# Side-chain edits in a minibinder against a PilZ domain-containing protein

The starting design was an 81-residue minibinder that lay against helices and loops of its target through three strands and a loop. The target was a PilZ domain-containing protein from unclassified Acidobacteriota, possibly a single domain of it.

Target sequence: MKINSIVIVNLLAPKQRFFGRLQDISTAGVTVRGIDLDAFEDWIENIQGHEESGVQPTTIFFPLHRVEKIILDEGIGAIPSLSNTFLTKVGCSVEDYLE

Starting binder sequence: SPANRYRRLTIIAELNGNIYELVRSVPASRIKKMKMLAKARNLDSGERIQVTASFDPETGLWYARDLASGEEAKADVTIEQ

On the binder's first strand, Tyr6 hydrogen-bonded to target Trp43. On the second, Arg24 and Ser25 lay against target Ile47, and Pro27 rested on target Tyr97. The following loop brought Ser29, Arg30 and Met34 to the target's acidic C-terminal stretch, while Met36 and Leu37 on the third strand met target Cys92 and Gly91.

All structures were modeled, and every binding effect is a prediction drawn from them, not a measurement. Each candidate was compared with its parent, the best design up to that point.

## 1. V26K and R48V

For V26K with R48V, the predicted outcome was a loss of affinity. Binder Val26 had only grazed target Tyr97, and binder Arg48, on the fourth strand, had no lasting contact. The candidate could not be placed reliably, so the cause remained unclear, and neither edit was kept.

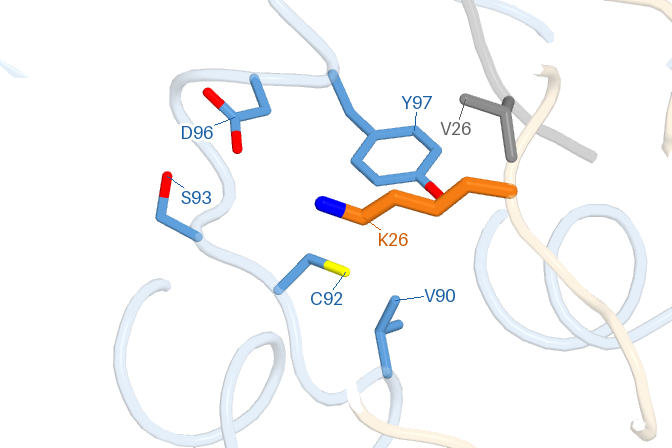
V26K overlaid on the parent's pose near target Val90, Cys92 and Tyr97, with the old side chain gray, the new one orange and target residues blue. The close-ups each come from a single predicted structure, whose polar contacts are dashed; only those that persist from model to model count as bonds in the text.

## 2. K39Y

For the K39Y candidate, modeled affinity stayed about level with the parent's. Neither lysine nor tyrosine at this third-strand position engaged the target steadily. A salt bridge appeared between binder Arg8 and target Glu52 without evident benefit, and the parent was retained.

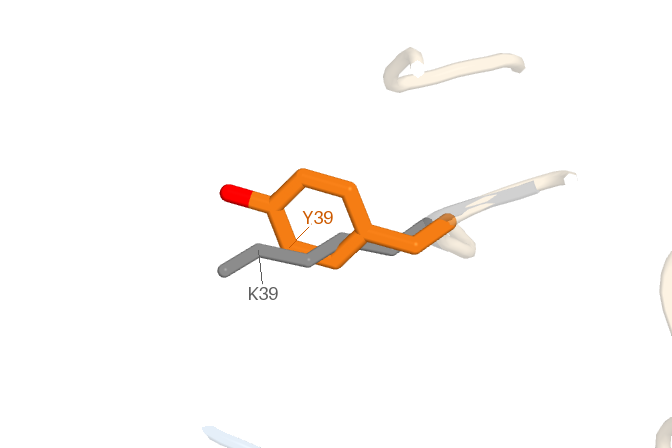
K39Y, with no target residue near enough to draw.

## 3. S25L and S29A

Given S25L and S29A, binding was expected to be greatly improved. Binder Leu25 gave up serine's hydrogen bond to the target Asn46 backbone and packed against that residue instead, while preserving its own backbone bonds to target Ile47 and Tyr97. Binder Ala29 lost serine's hydrogen bond to target Glu99. Nearby, binder Arg24 gained a bond to the target Lys89 backbone and packing against Val90.

Added nonpolar burial by leucine may explain the gain, although the edits were not tested separately. This candidate became the parent.

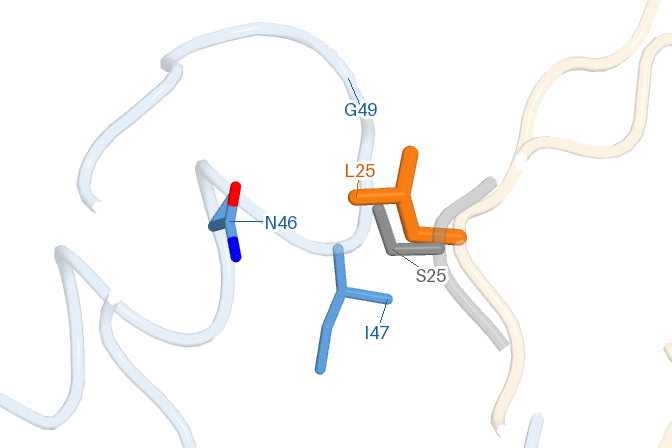
S25L beside target Asn46, Ile47 and Gly49.

## 4. R24H and M34A

The computed effect of R24H with M34A on binding was strongly unfavorable. Binder His24 still bonded to the target Val90 backbone but lacked arginine's contacts with Gln48 and Lys89. Binder Ala34 merely brushed target Asp96, where methionine had covered Cys92, Asp96 and Tyr97. The backbone bond between binder Leu25 and target Ile47 also disappeared. Both shorter side chains may have contributed, and the edits were dropped.

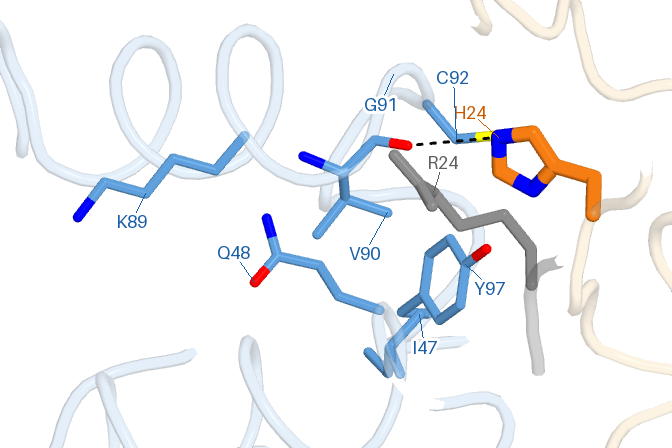
R24H near target Gln48, Lys89, Val90 and Cys92.

## 5. M34W

For M34W, the predicted outcome was a large loss of affinity. The flexible methionine in the binder's loop had fitted against target Cys92, Asp96 and Tyr97, whereas tryptophan yielded no dependable binding arrangement. Its rigid double ring was perhaps too large for the site. The parent stood.

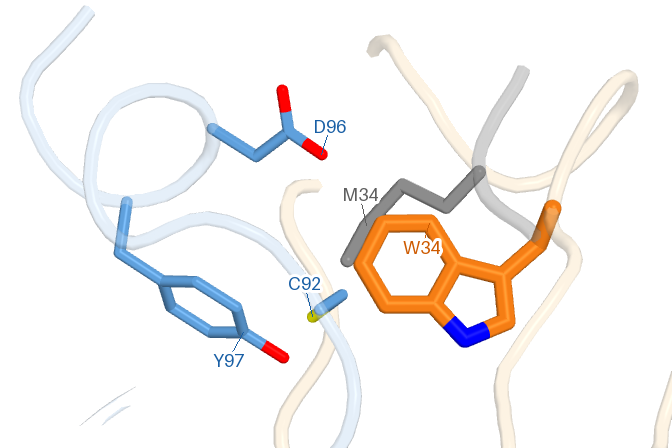
M34W beside target Cys92, Asp96 and Tyr97.

## 6. L25R

For the L25R candidate, modeled affinity fell relative to the parent. Binder Arg25 preserved leucine's contacts and added a hydrogen bond to the target Asn46 backbone and a salt bridge to Glu52. Its neighbor Arg24, however, lost the bond to target Lys89. That loss, or the cost of stripping water from another charge, may have outweighed the new polar contacts. Leucine was retained.

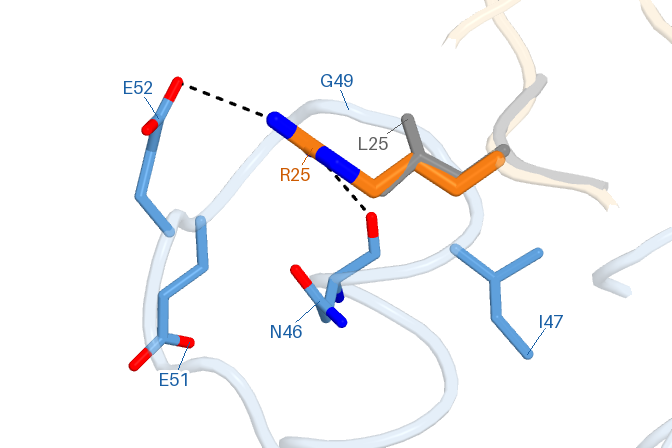
L25R near target Asn46, Ile47 and Glu52.

## 7. L37Y

Given L37Y, binding was expected to be sharply diminished. Leucine and tyrosine at this third-strand position made the same backbone hydrogen bond to target Gly91, but binder Arg24 lost its packing against target Gln48 and Val90 and its bond to Lys89. The bulky ring therefore seemed to act indirectly, and it was not carried forward.

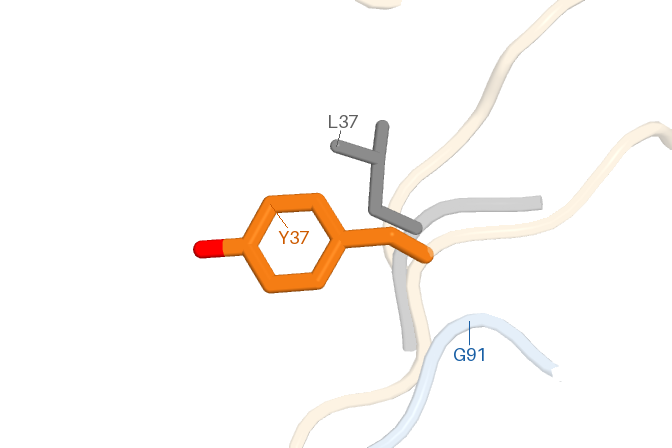
L37Y beside target Gly91.

## 8. R30K

The computed effect of R30K on binding was favorable. In the binder's loop, Lys30 maintained arginine's salt bridges to target Asp96 and Glu99, and it packed against both residues where arginine had packed only against Glu99. The slimmer cation may have fitted this acidic pair more closely. R30K joined S25L and S29A in the parent.

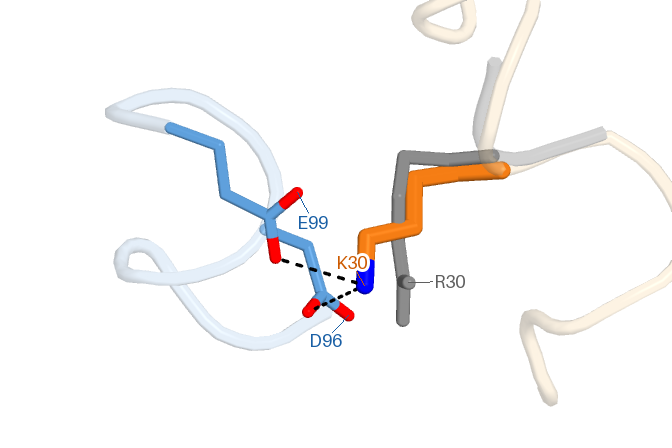
R30K beside target Asp96 and Glu99.

## 9. R24I

For R24I, the prediction was a large loss of affinity. Binder Arg24 had lain along target Ile47, Gln48 and Val90 while hydrogen-bonding to the Lys89 and Val90 backbone. Isoleucine has neither that reach nor side-chain donors, which probably explains why no credible complex emerged. The edit was discarded.

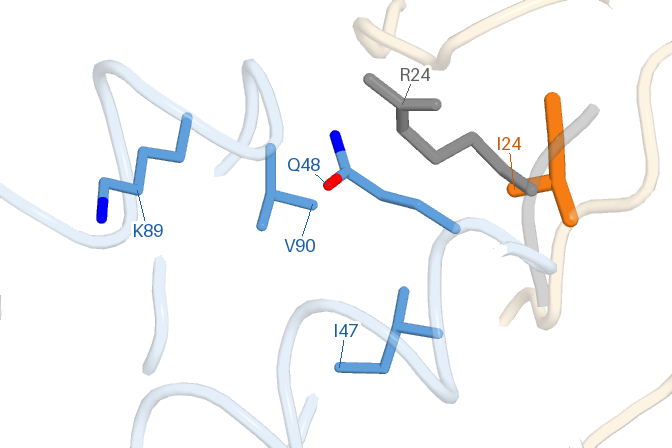
R24I near target Ile47, Gln48, Lys89 and Val90.

## 10. R24V and K35M

For the candidate carrying R24V and K35M, modeled affinity fell steeply. Binder Val24 reduced arginine's network to a faint contact with target Ile47, while binder position 35 skimmed target Gly91 and Cys92 as either lysine or methionine. The binder shifted, separating its Tyr6 from target Trp43 and its Met36 from target Cys92. The contacts pointed toward position 24 without excluding a role for K35M, and neither edit was kept.

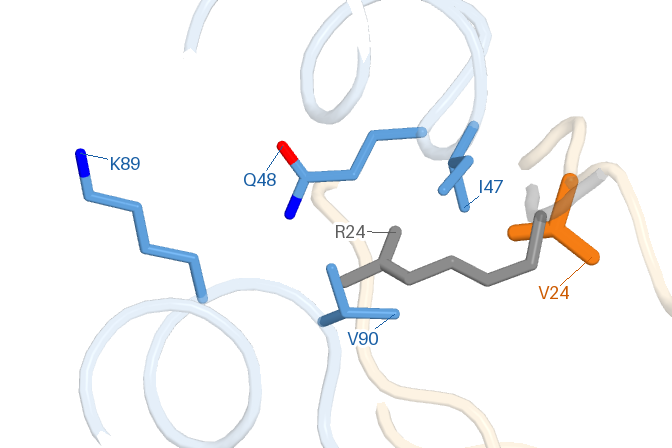
R24V near target Ile47, Gln48, Lys89 and Val90.

## 11. P27R and M34Q

Given P27R and M34Q, much weaker binding was expected. Binder Pro27 and Met34 had both rested on target Tyr97, with the methionine also reaching Cys92. Two polar replacements may have spoiled this nonpolar cover, but the candidate's placement was too uncertain to show how. The parent was unchanged.

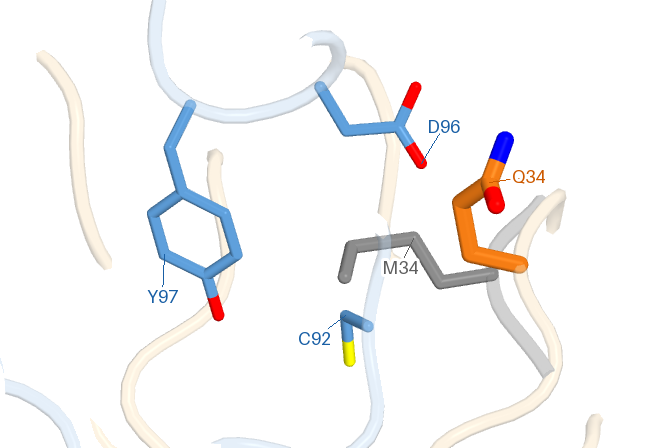
M34Q overlaid on the parent's pose near target Cys92, Asp96 and Tyr97.

## 12. R24H and L25I

The computed effect of R24H with L25I on binding was highly unfavorable. Binder His24 made only glancing contacts and neither of arginine's hydrogen bonds. Binder Ile25 held its backbone bonds and its packing against target Ile47, but no longer covered Asn46, perhaps because it branches closer to the backbone than leucine. The binder also shifted, breaking the bond from its Tyr6 to target Trp43. Both edits were dropped.

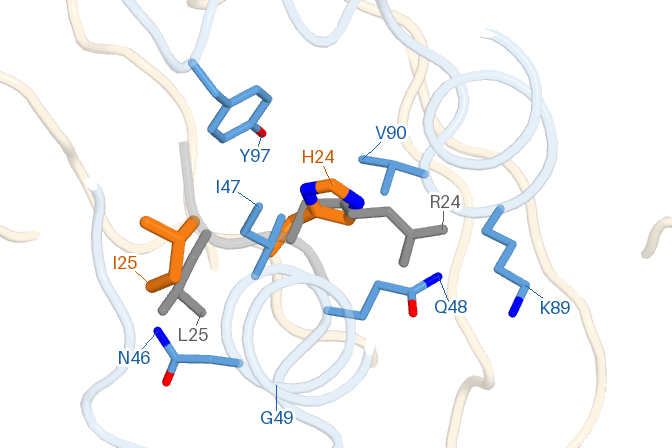
L25I and R24H near target Asn46, Ile47, Gln48 and Val90.

## 13. R8S and L37T

For R8S with L37T, the predicted outcome was a large loss of affinity. On the binder's first strand, Ser8 lost only a marginal contact with target Gly49, and binder Thr37 kept the backbone bond to target Gly91. These small changes did not explain the result. The parent was retained.

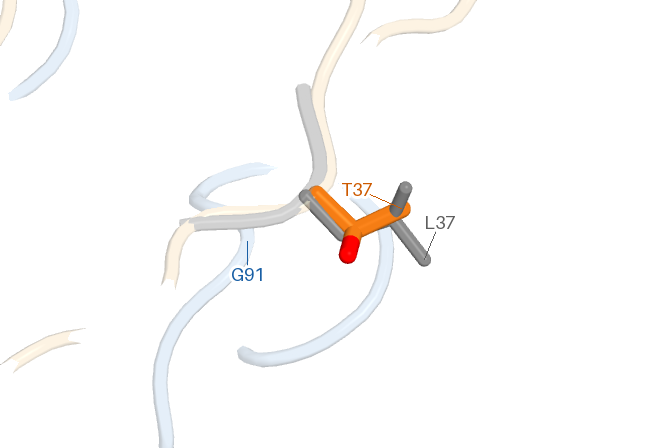
L37T beside target Gly91.

## 14. K30D

For the K30D candidate, modeled affinity fell far below the parent's. Binder Lys30 had paired with target Asp96 and Glu99, so aspartate presumably replaced attraction with repulsion. No reliable complex was obtained, and lysine stayed.

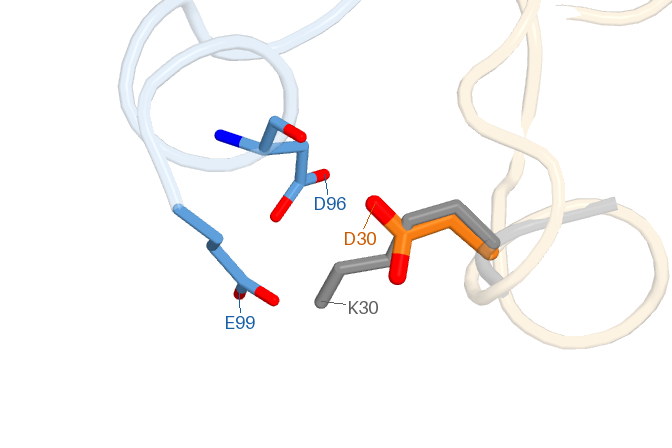
K30D overlaid on the parent's pose near target Asp96 and Glu99.

## 15. R24H

Given R24H alone, binding was expected to be greatly diminished. Binder His24 lost the hydrogen bonds to target Lys89 and Val90 and only brushed the surrounding surface. Binder Tyr6 lost its bond to target Trp43, and binder Leu37 exchanged its bond to target Gly91 for bonds to Gln48 and Val90. Histidine, probably too short to span the site, was thus enough by itself to cause a large predicted loss. It was not kept.

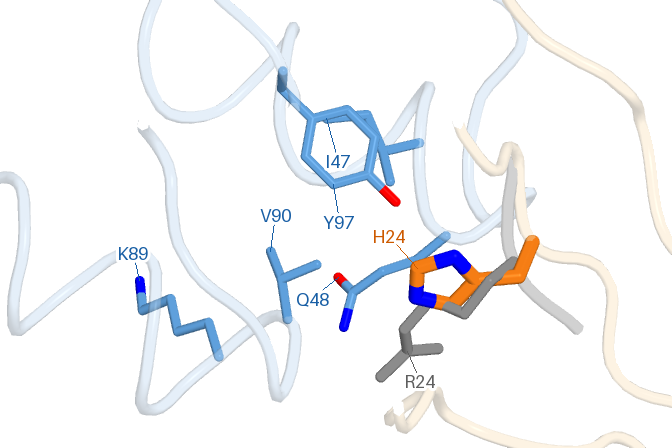
R24H near target Ile47, Gln48, Lys89, Val90 and Tyr97.

## 16. V26L and P27M

The computed effect of V26L with P27M on binding was strongly unfavorable. On the binder's second strand, Val26 had grazed target Tyr97 and Pro27 had packed against it. Although both replacements were nonpolar, the candidate found no well-defined position, possibly because proline's backbone constraint was gone. The edits could not be separated, and both were discarded.

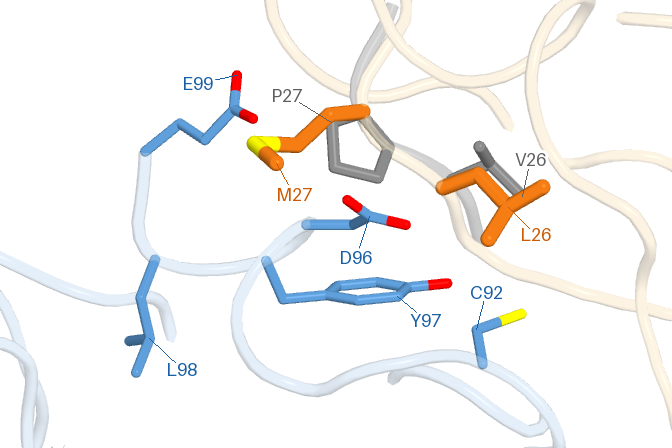
P27M and V26L overlaid on the parent's pose near target Asp96, Tyr97 and Leu98.

## 17. P27W

For P27W, the prediction was a large loss of affinity. Exchanging the binder's compact ring against target Tyr97 for a large aromatic left no trustworthy pose. This single edit suggested that proline's size or rigidity mattered where the strand met the loop. Proline was retained.

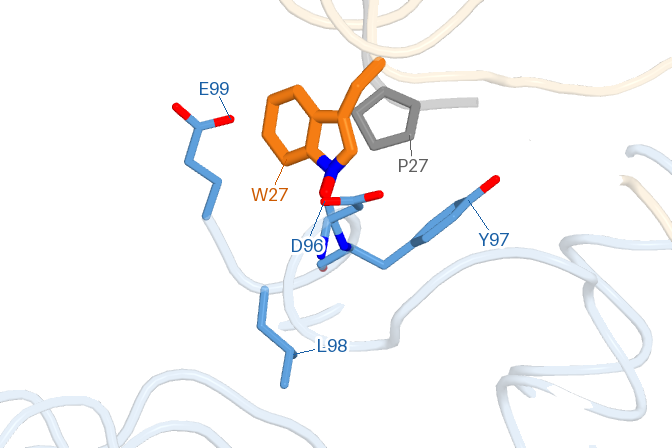
P27W near target Asp96, Tyr97, Leu98 and Glu99.

## 18. R24N

For the R24N candidate, modeled affinity dropped sharply. The binder could not be positioned with confidence. Asparagine can donate hydrogen bonds, but it probably could not reach the target Lys89 and Val90 backbone while covering Ile47 and Gln48, as arginine had. The parent stood.

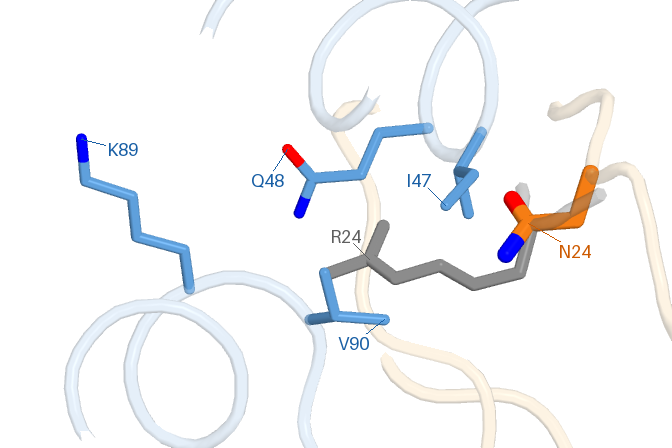
R24N near target Ile47, Gln48, Lys89 and Val90.

## 19. V26I and M34F

Given V26I and M34F, binding was expected to be improved. Binder Ile26 touched target Tyr97 as lightly as valine had. Binder Phe34 made no persistent target contact, giving up methionine's packing against Cys92 and Tyr97. Instead, binder Met36 spread onto target Val90, Gly91 and Tyr97. The larger nonpolar side chains may have repacked the binder and seated Met36 better, though neither could be credited alone. Both edits were kept.

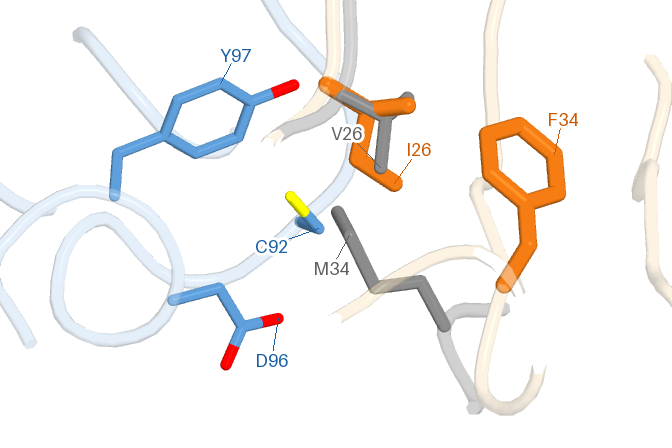
M34F and V26I near target Cys92, Asp96 and Tyr97.

## The final design and what the target favored

Candidate 19 was the best overall. It carried S25L, V26I, S29A, R30K and M34F, had a confidently modeled interface, and was predicted to bind far better than the starting design.

Final binder sequence: SPANRYRRLTIIAELNGNIYELVRLIPAAKIKKFKMLAKARNLDSGERIQVTASFDPETGLWYARDLASGEEAKADVTIEQ

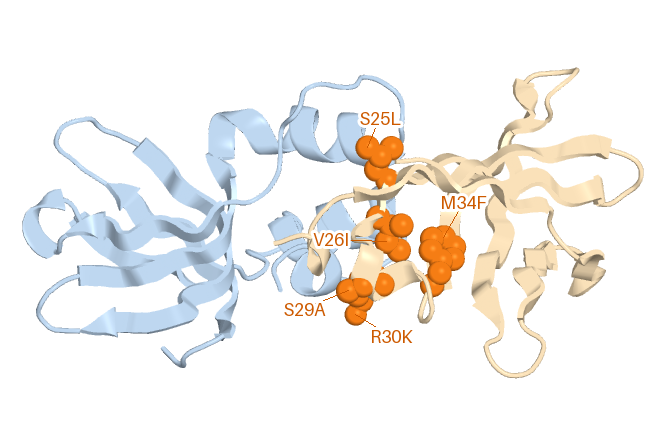
The final complex, with the target pale blue, the binder pale orange and side chains that differ from the start as orange spheres.

The predictions favored arginine at binder position 24, long enough to lie across target Ile47 and Gln48 and bond to the Lys89 and Val90 backbone. They also favored binder Leu25 against target Asn46 and Ile47, compact Pro27 against target Tyr97, and a positive charge at position 30, preferably lysine, facing target Asp96 and Glu99. Binder Tyr6 and Met36, never edited, supplied a hydrogen bond to target Trp43 and broad nonpolar packing, respectively. Binder Leu37 bonded to target Gly91 through its backbone, and the nonpolar pair Ile26 and Phe34 appeared to help indirectly.

Within the binder, the predictions argued against shortening Arg24, replacing Pro27, or introducing arginine at 25, aspartate at 30, tryptophan at 34 or tyrosine at 37.